# Antibody Fv variants against an HTH cro/C1-type domain-containing protein

The target is an HTH cro/C1-type domain-containing protein.

Target sequence: MRNRLRELRTERGWTQEELGNKLGVSRYAVLALETDKHDPSLDLAYRLSSVFRLPLEQIFDNPYWQE

Starting Fv, numbered sequentially along each chain: VH: QVQLVQSGAEVKKPGASVKVSCKASGYNLTTYDINWVRQATGQGLEWMGWMNPELGFIGYAQKFQGRVTMTRNTSISTAYMELSSLRSEDTAVYYCARFYSEDDDSTGEGTDVWGQGTTVTVSS VL: QSVLTQPPSVSAAPGQKVTISCSGSSSNIGEHSVYWYQQLPGTAPKLLIYSNNKRASGIPDRFSGSKSGTSATLGITGLQTGDEADYYCGTDTDGSNEFFVFGGGTKLTVL

This is the structural model for those sequences.
Amino acid sequence: MRNRLRELRTERGWTQEELGNKLGVSRYAVLALETDKHDPSLDLAYRLSSVFRLPLEQIFDNPYWQE
Amino acid sequence: QVQLVQSGAEVKKPGASVKVSCKASGYNLTTYDINWVRQATGQGLEWMGWMNPELGFIGYAQKFQGRVTMTRNTSISTAYMELSSLRSEDTAVYYCARFYSEDDDSTGEGTDVWGQGTTVTVSS
Amino acid sequence: QSVLTQPPSVSAAPGQKVTISCSGSSSNIGEHSVYWYQQLPGTAPKLLIYSNNKRASGIPDRFSGSKSGTSATLGITGLQTGDEADYYCGTDTDGSNEFFVFGGGTKLTVL
């Protein structure tokens, strides 16, 4: 799933390890999400939303939404 | 005591597959990532990939893409690495490992954990 | 071969000091924490140093690490014959398929 995770993380000056800490996952899981290797569960997506204080749609592209 | 215990040595022919098991004891497998590393005789360490056993997230080194599969069975606290289309250059010791970071120190180990290694010999 | 370059071997006498270098790039050592591993003959690797310069549990303070730019250094003082082993640096990478990489390894001989 296309996303802005790396941009949003780096804007805040966080390392992948620091974001992983906030989410309860390793830096490798963060890297896997950032590089579109895996989709998050709904739970993990909402934890990301809480951590960034952004709606999910500003973090992940909705491929089913026709703009 | 936290440990990773791997399956025994394997002898395979070229073109076959091997599946190495890695049983976690003394901790919950789902709490930490598992990495797989191999080492041919007299050679260096080579990272093969990792898995988050809770999420089912995986990552494979590009060299092994298409030949390696990492799985787990959390009910028996065991991770697996399967390497297919074996060649003689795949002859190596294969390790599972729990890498360390400051985040992972919550259990008090303060270091990494490696399996004892599984020797895989590919001979024609 | 390895994206992290280490000398193939180093040697020193008991009681002496040795350093082992690890050269990488901005996309690995430059941006990420460096780890050092010891592999005694016939055994699995063991973590010595994490986060560039922090010792893993049980590692004596005669082992030290540092990082400058795209290079890292493992220092070992008060060499003992039991330190004779292979030493590897390792670090994360920015690659989409490569999350971690080891250096080529350095054989330490204690004369």

All structures and outcomes here are computed predictions of the binding interface, not measurements.

## Trial 1: Light-chain Phe100Asp

Light-chain Phe100, in CDR-L3, rests against target Tyr28. As a result of Phe100Asp, predicted affinity decreases sharply. The variant has no reliable pose, so its contacts are unknown, but replacing an aromatic neighbor of Tyr28 with a carboxylate probably sacrifices nonpolar packing.

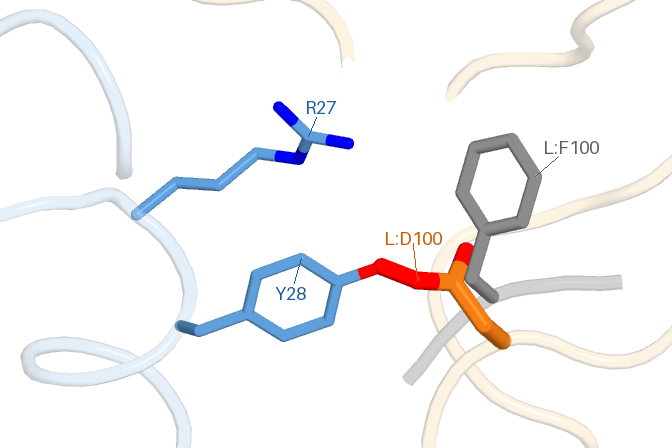
Light-chain Phe100Asp, with the old side chain gray, the new one orange, and target Arg27 and Tyr28 blue. Only one of the repeated predictions is pictured each time, with dashes for its possible hydrogen bonds; the text follows the consensus of the predictions, so the two can differ.

## Trial 2: Light-chain Phe99Arg

Light-chain Phe99, in CDR-L3, covers Tyr28, Leu31 and Ala32 on a target helix. I'd call Phe99Arg a heavy loser for predicted binding. No dependable complex emerges, perhaps because a long, charged side chain suits this largely nonpolar patch poorly.

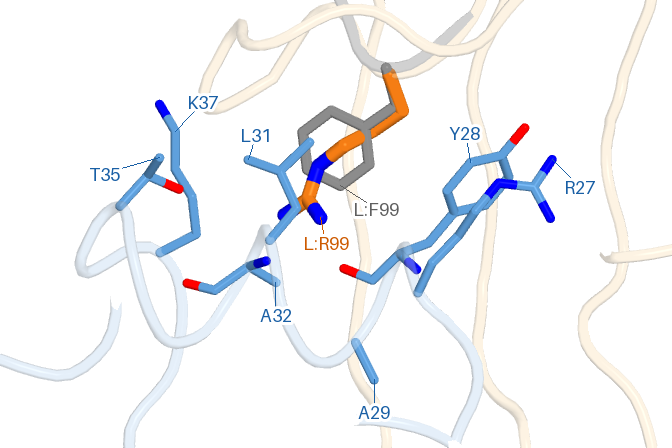
Light-chain Phe99Arg laid onto the parent's pose, near target Tyr28, Leu31 and Ala32.

## Trial 3: Light-chain Phe99Asn

Light-chain Phe99Asn puts a small amide in place of the same ring. It makes predicted binding about the same. Asn99 touches only target Tyr28, while light-chain Tyr35 loses its hydrogen bond to target Arg27 and light-chain Phe100 leaves Tyr28. The ring at 99 seems dispensable, although the contacts do not explain why these losses cost so little. The parent sequence stays.

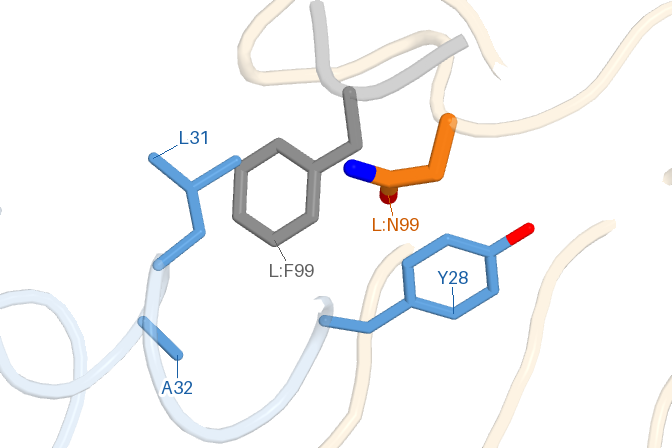
Light-chain Phe99Asn beside target Tyr28, Leu31 and Ala32.

## Trial 4: Heavy-chain Asn35Asp

Heavy-chain Asn35, in CDR-H1, only grazes target Tyr28. Status of Asn35Asp: predicted affinity greatly diminished versus the parent sequence. The variant cannot be placed reliably. The two side chains are similar in shape, so the added charge is the likely problem.

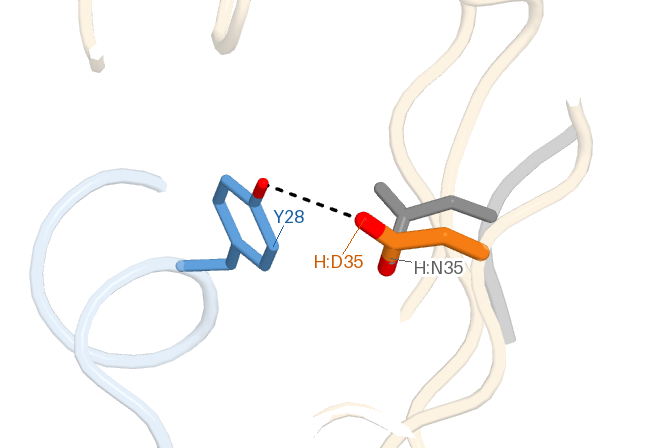
Heavy-chain Asn35Asp near target Tyr28.

## Trial 5: Light-chain Asp92Gln

Light-chain Asp92, in CDR-L3, lies against target Arg27, forms a salt bridge with it and hydrogen-bonds to target Tyr28. As a result of Asp92Gln, predicted affinity decreases. Gln92 makes no consistent contact, and the hydrogen bond from light-chain Asn97 to target Lys37 also goes. A longer, neutral amide apparently cannot replace the charge pair.

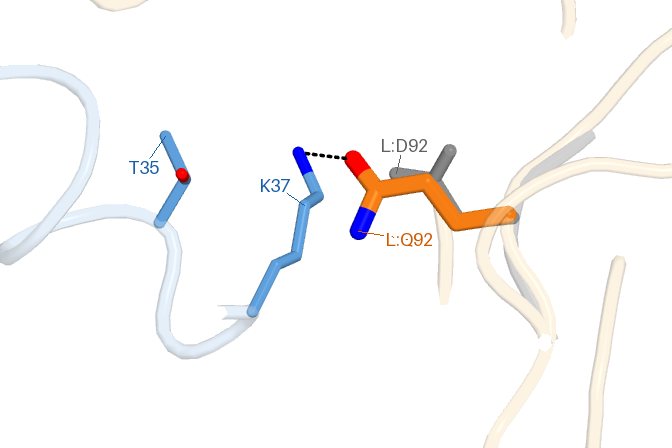
Light-chain Asp92Gln, with the parent laid onto the new pose, near target Thr35 and Lys37.

## Trial 6: Heavy-chain Asp33Thr

Heavy-chain Asp33, in CDR-H1, hydrogen-bonds to target Ser26. I'd call Asp33Thr a loser for predicted binding. The pose shifts: Thr33 meets target Tyr28, and heavy-chain Glu54 takes over Ser26. Heavy-chain Trp50 and Phe57 both lose target Ala29, suggesting that the original bond helps position those rings.

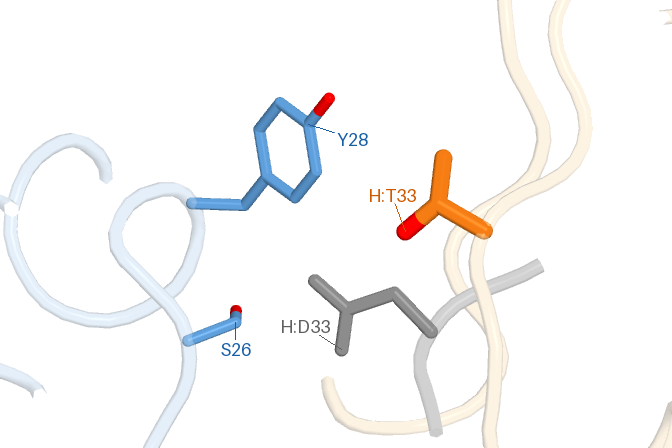
Heavy-chain Asp33Thr with target Ser26 and Tyr28.

## Trial 7: Heavy-chain Ser101Asn

Heavy-chain Ser101, in CDR-H3, has marginal contact with target Glu17 and Arg27. Ser101Asn makes predicted binding stronger. Asn101 only brushes target Glu17 and Asn21, so the contacts do not explain the gain. The mutation joins the parent sequence.

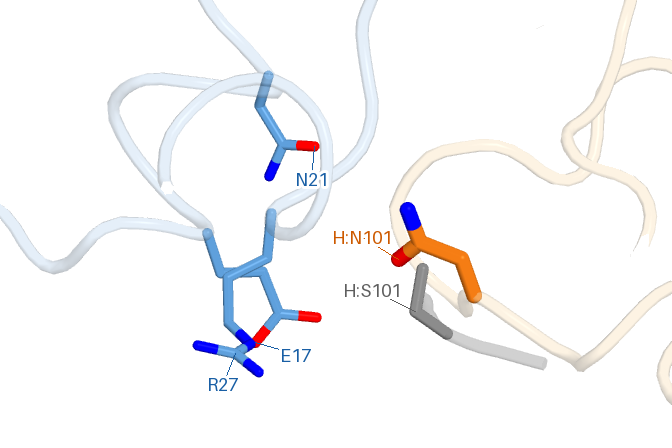
Heavy-chain Ser101Asn near target Glu17, Asn21 and Arg27.

## Trial 8: Light-chain Phe99Leu

Light-chain Phe99 now contacts target Tyr28 and Leu31. Status of Phe99Leu: predicted affinity improved over the parent sequence. Leu99 stays against Tyr28 and adds a backbone hydrogen bond to target Arg27. A smaller hydrophobic side chain may let the loop settle closer. The mutation is carried forward.

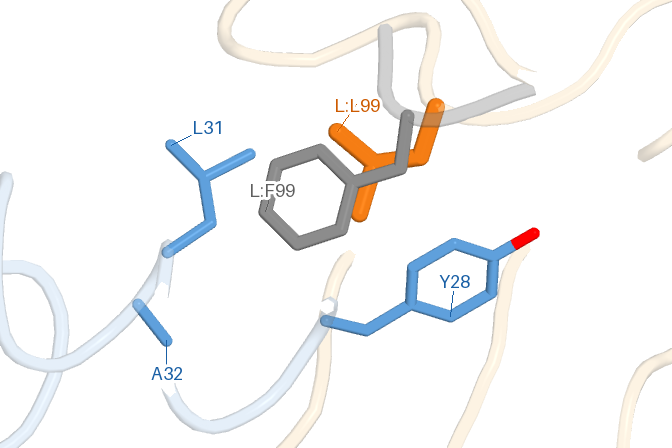
Light-chain Phe99Leu beside target Tyr28, Leu31 and Ala32.

## Trial 9: Heavy-chain Phe57Trp

Heavy-chain Phe57, in CDR-H2, sits among target Ala29, Leu33, His38, Asp39 and Leu44. As a result of Phe57Trp, predicted affinity decreases. Trp57 trades Asp39 for target Pro40, and heavy-chain Leu55 loses Leu44. The larger ring may disturb the neighboring packing.

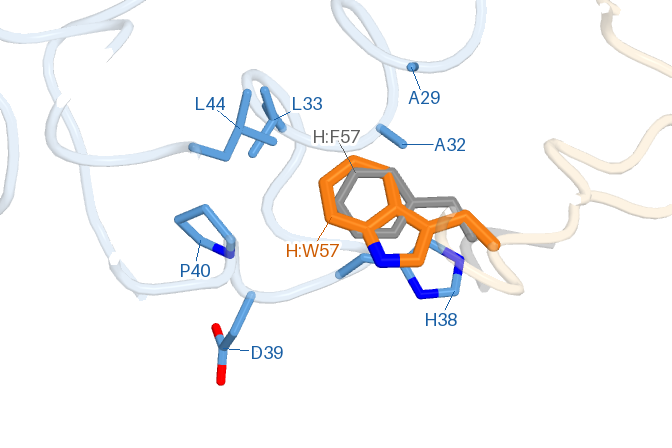
Heavy-chain Phe57Trp among target Ala29, Leu33, His38, Pro40 and Leu44.

## Trial 10: Heavy-chain Phe57Leu

Heavy-chain Phe57Leu replaces the ring in that same patch with a branched chain. I'd call it a major loser for modelled binding. Leu57 keeps target Ala29, Leu33 and His38 but misses Asp39 and Leu44. Hydrophobicity alone seems insufficient without the ring's reach and flat face.

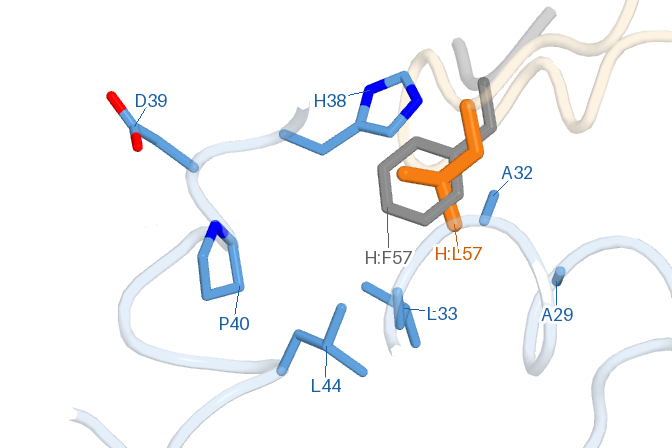
Heavy-chain Phe57Leu among target Ala29, Leu33, His38, Asp39 and Leu44.

## Trial 11: Heavy-chain Asn52Phe

Heavy-chain Asn52, in CDR-H2, hardly reaches target Val25. Asn52Phe makes predicted binding essentially no different. Phe52 lies against target Val25 and Ser26, but heavy-chain Leu55 and Phe57 lose target Leu44 and Asp39, respectively. Gains and losses plausibly cancel, and the mutation is not kept.

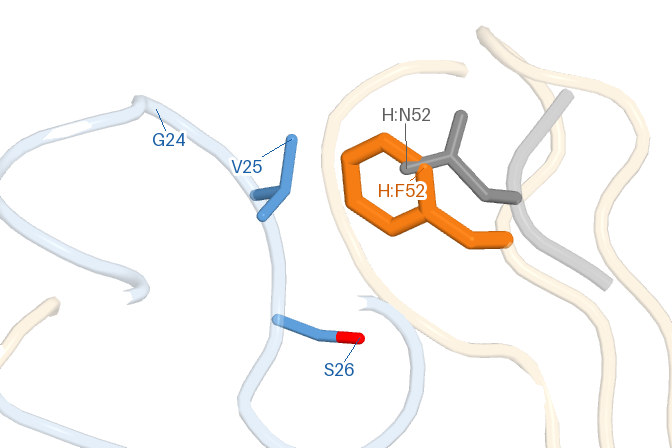
Heavy-chain Asn52Phe beside target Gly24, Val25 and Ser26.

## Trial 12: Heavy-chain Asp33Trp

Heavy-chain Asp33Trp exchanges the hydrogen-bond partner of target Ser26 for an indole. Its status: predicted affinity greatly diminished versus the parent sequence. No trustworthy pose results. As with threonine, losing the carboxylate probably hurts, and bulk may add to the cost.

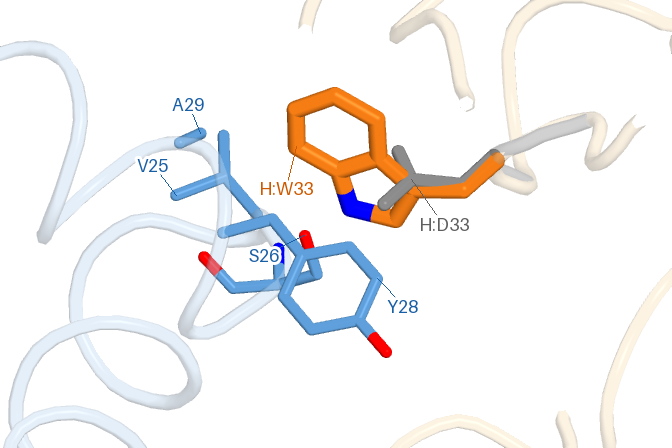
Heavy-chain Asp33Trp laid onto the parent's pose, near target Val25, Ser26, Tyr28 and Ala29.

## Trial 13: Light-chain Asp92Glu

Light-chain Asp92Glu lengthens the acid that engages target Arg27 and Tyr28. As a result, predicted affinity decreases steeply. Glu92 retains the packing and salt bridge but loses the hydrogen bond to Tyr28. Together with glutamine, this suggests that the site needs aspartate's geometry and that charge alone is not enough.

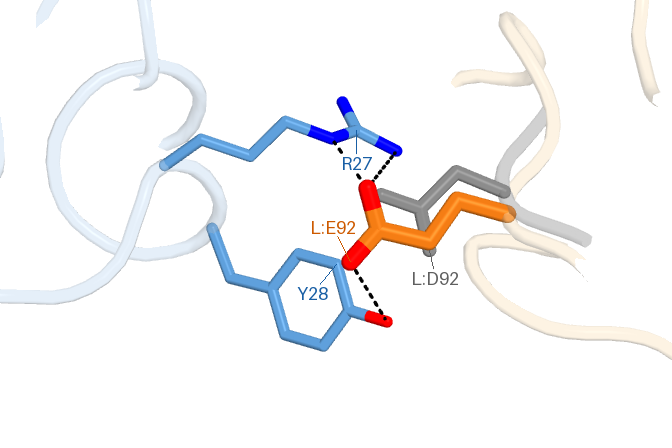
Light-chain Asp92Glu with target Arg27 and Tyr28.

## Trial 14: Light-chain His32Tyr

Light-chain His32, in CDR-L1, skims target Arg27. I'd call His32Tyr a winner for predicted binding. Tyr32 packs against Arg27, probably because its larger aromatic face offers the arginine more surface. It enters the parent sequence.

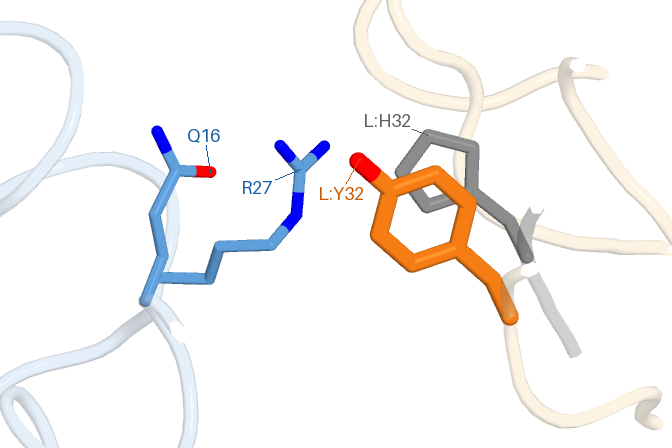
Light-chain His32Tyr near target Gln16 and Arg27.

## Trial 15: Light-chain Gly95Glu

Light-chain Gly95, in CDR-L3, lightly touches target Leu31. Gly95Glu makes predicted binding weaker. Glu95 finds no lasting partner, and hydrogen bonds disappear between light-chain Thr93 and target Arg27, and from light-chain Ser96 and Asn97 to target Lys37. Glycine may permit the loop shape those bonds require.

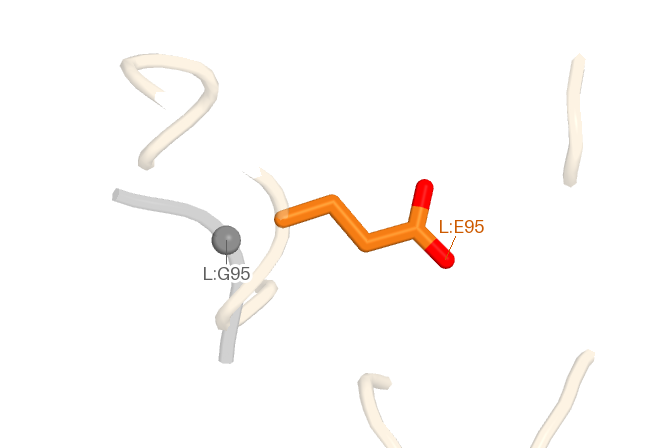
Light-chain Gly95Glu, with no target residue close enough to draw.

## Trial 16: Light-chain Leu99Phe

Light-chain Leu99 contacts target Tyr28 and Leu31 and has a backbone hydrogen bond to target Arg27. Status of the reversion Leu99Phe: predicted affinity diminished versus the parent sequence. Phe99 keeps the packing but loses the bond, supporting the idea that leucine seats the loop better.

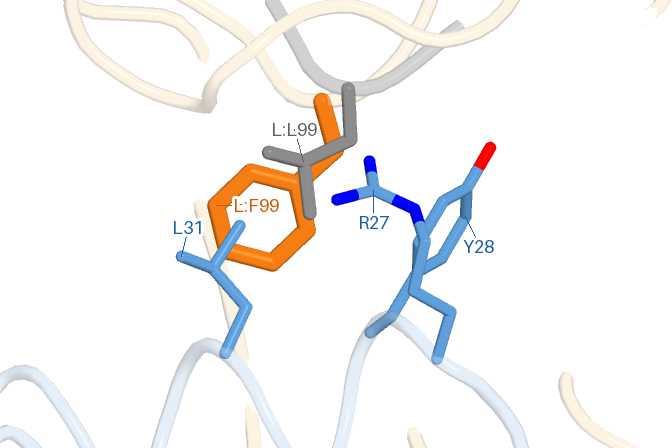
Light-chain Leu99Phe beside target Arg27, Tyr28 and Leu31.

## Trial 17: Heavy-chain Asn35Asp

Heavy-chain Asn35 still scarcely meets target Tyr28 in the updated parent sequence. As a result of Asn35Asp, predicted affinity again decreases sharply. Asp35 packs against Tyr28 and hydrogen-bonds to it, but the pose shifts. Light-chain Asp92 loses its own bond to Tyr28, light-chain Tyr32 leaves target Arg27, and heavy-chain Asp103 loses its bond to target Asn21. The new bond seems to come at the wider interface's expense.

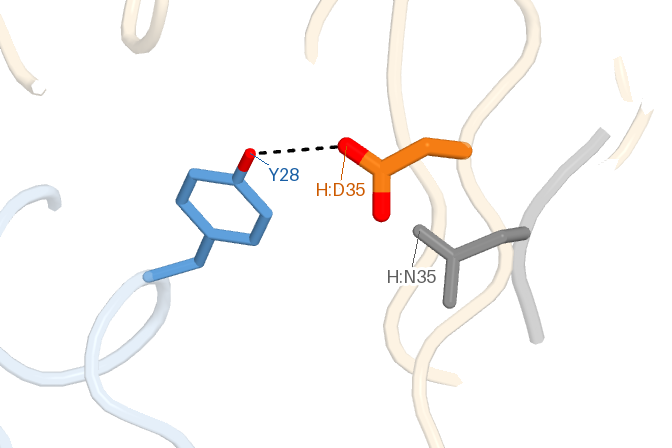
Heavy-chain Asn35Asp beside target Tyr28.

## Trial 18: Heavy-chain Phe57Arg

Heavy-chain Phe57 currently contacts target Ala29, Leu33, His38 and Asp39. I'd call Phe57Arg a severe loser for predicted binding. In a different pose, Arg57 forms salt bridges with target Asp36 and Asp39. These apparently cannot repay the lost ring packing.

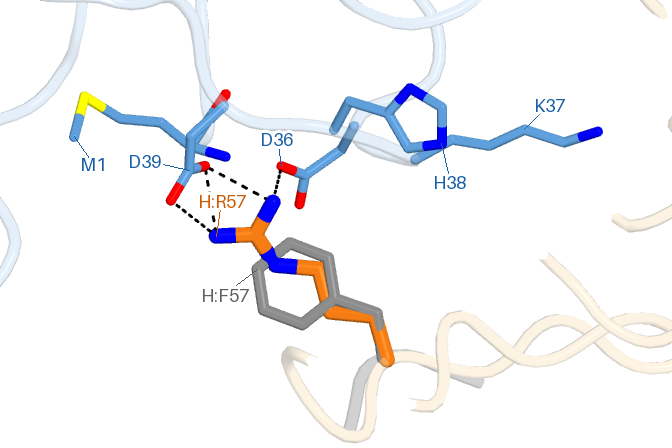
Heavy-chain Phe57Arg, with the parent laid onto the new pose, near target Asp36, His38 and Asp39.

## The best design

The top-ranked variant carries heavy-chain Ser101Asn with light-chain Phe99Leu and His32Tyr. Its predicted binding is far better than the starting Fv's, and its interface is modelled with confidence.

Final sequence: VH: QVQLVQSGAEVKKPGASVKVSCKASGYNLTTYDINWVRQATGQGLEWMGWMNPELGFIGYAQKFQGRVTMTRNTSISTAYMELSSLRSEDTAVYYCARFYNEDDDSTGEGTDVWGQGTTVTVSS VL: QSVLTQPPSVSAAPGQKVTISCSGSSSNIGEYSVYWYQQLPGTAPKLLIYSNNKRASGIPDRFSGSKSGTSATLGITGLQTGDEADYYCGTDTDGSNELFVFGGGTKLTVL

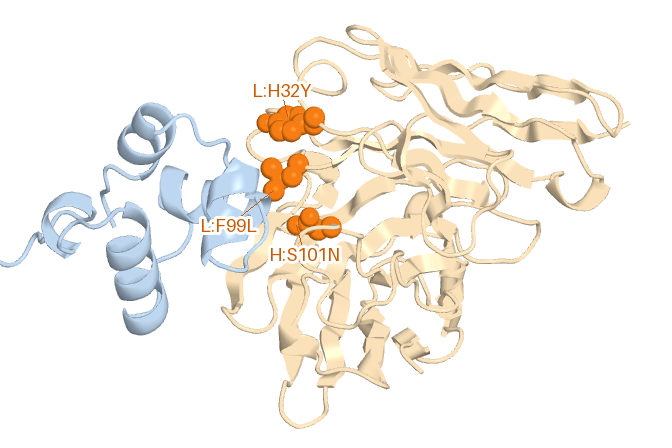
The final complex, with the target pale blue, the binder pale orange and side chains that differ from the start as orange spheres.

## What this target wants

The predictions favor an interface built around target Arg27 and Tyr28. On the light chain, that means aspartate at 92 to bond with both, tyrosine at 32 against the arginine, and leucine at 99 against target Tyr28 and Leu31. Light-chain Gly95 and Phe100 are worth retaining, although each is compared only with an acidic replacement.

On the heavy chain, they favor phenylalanine at 57 for the patch around target Ala29, Leu33 and His38, and aspartate at 33 for target Ser26. Asparagine is preferred at heavy-chain 35 and 101 despite little direct contact.

They argue against adding charge at heavy-chain 35 or 57 or light-chain 95, 99 or 100, and against resizing heavy-chain Phe57 or light-chain Asp92, even conservatively. Avoid pursuing a new hydrogen bond or salt bridge that pulls the binder away from its existing contacts.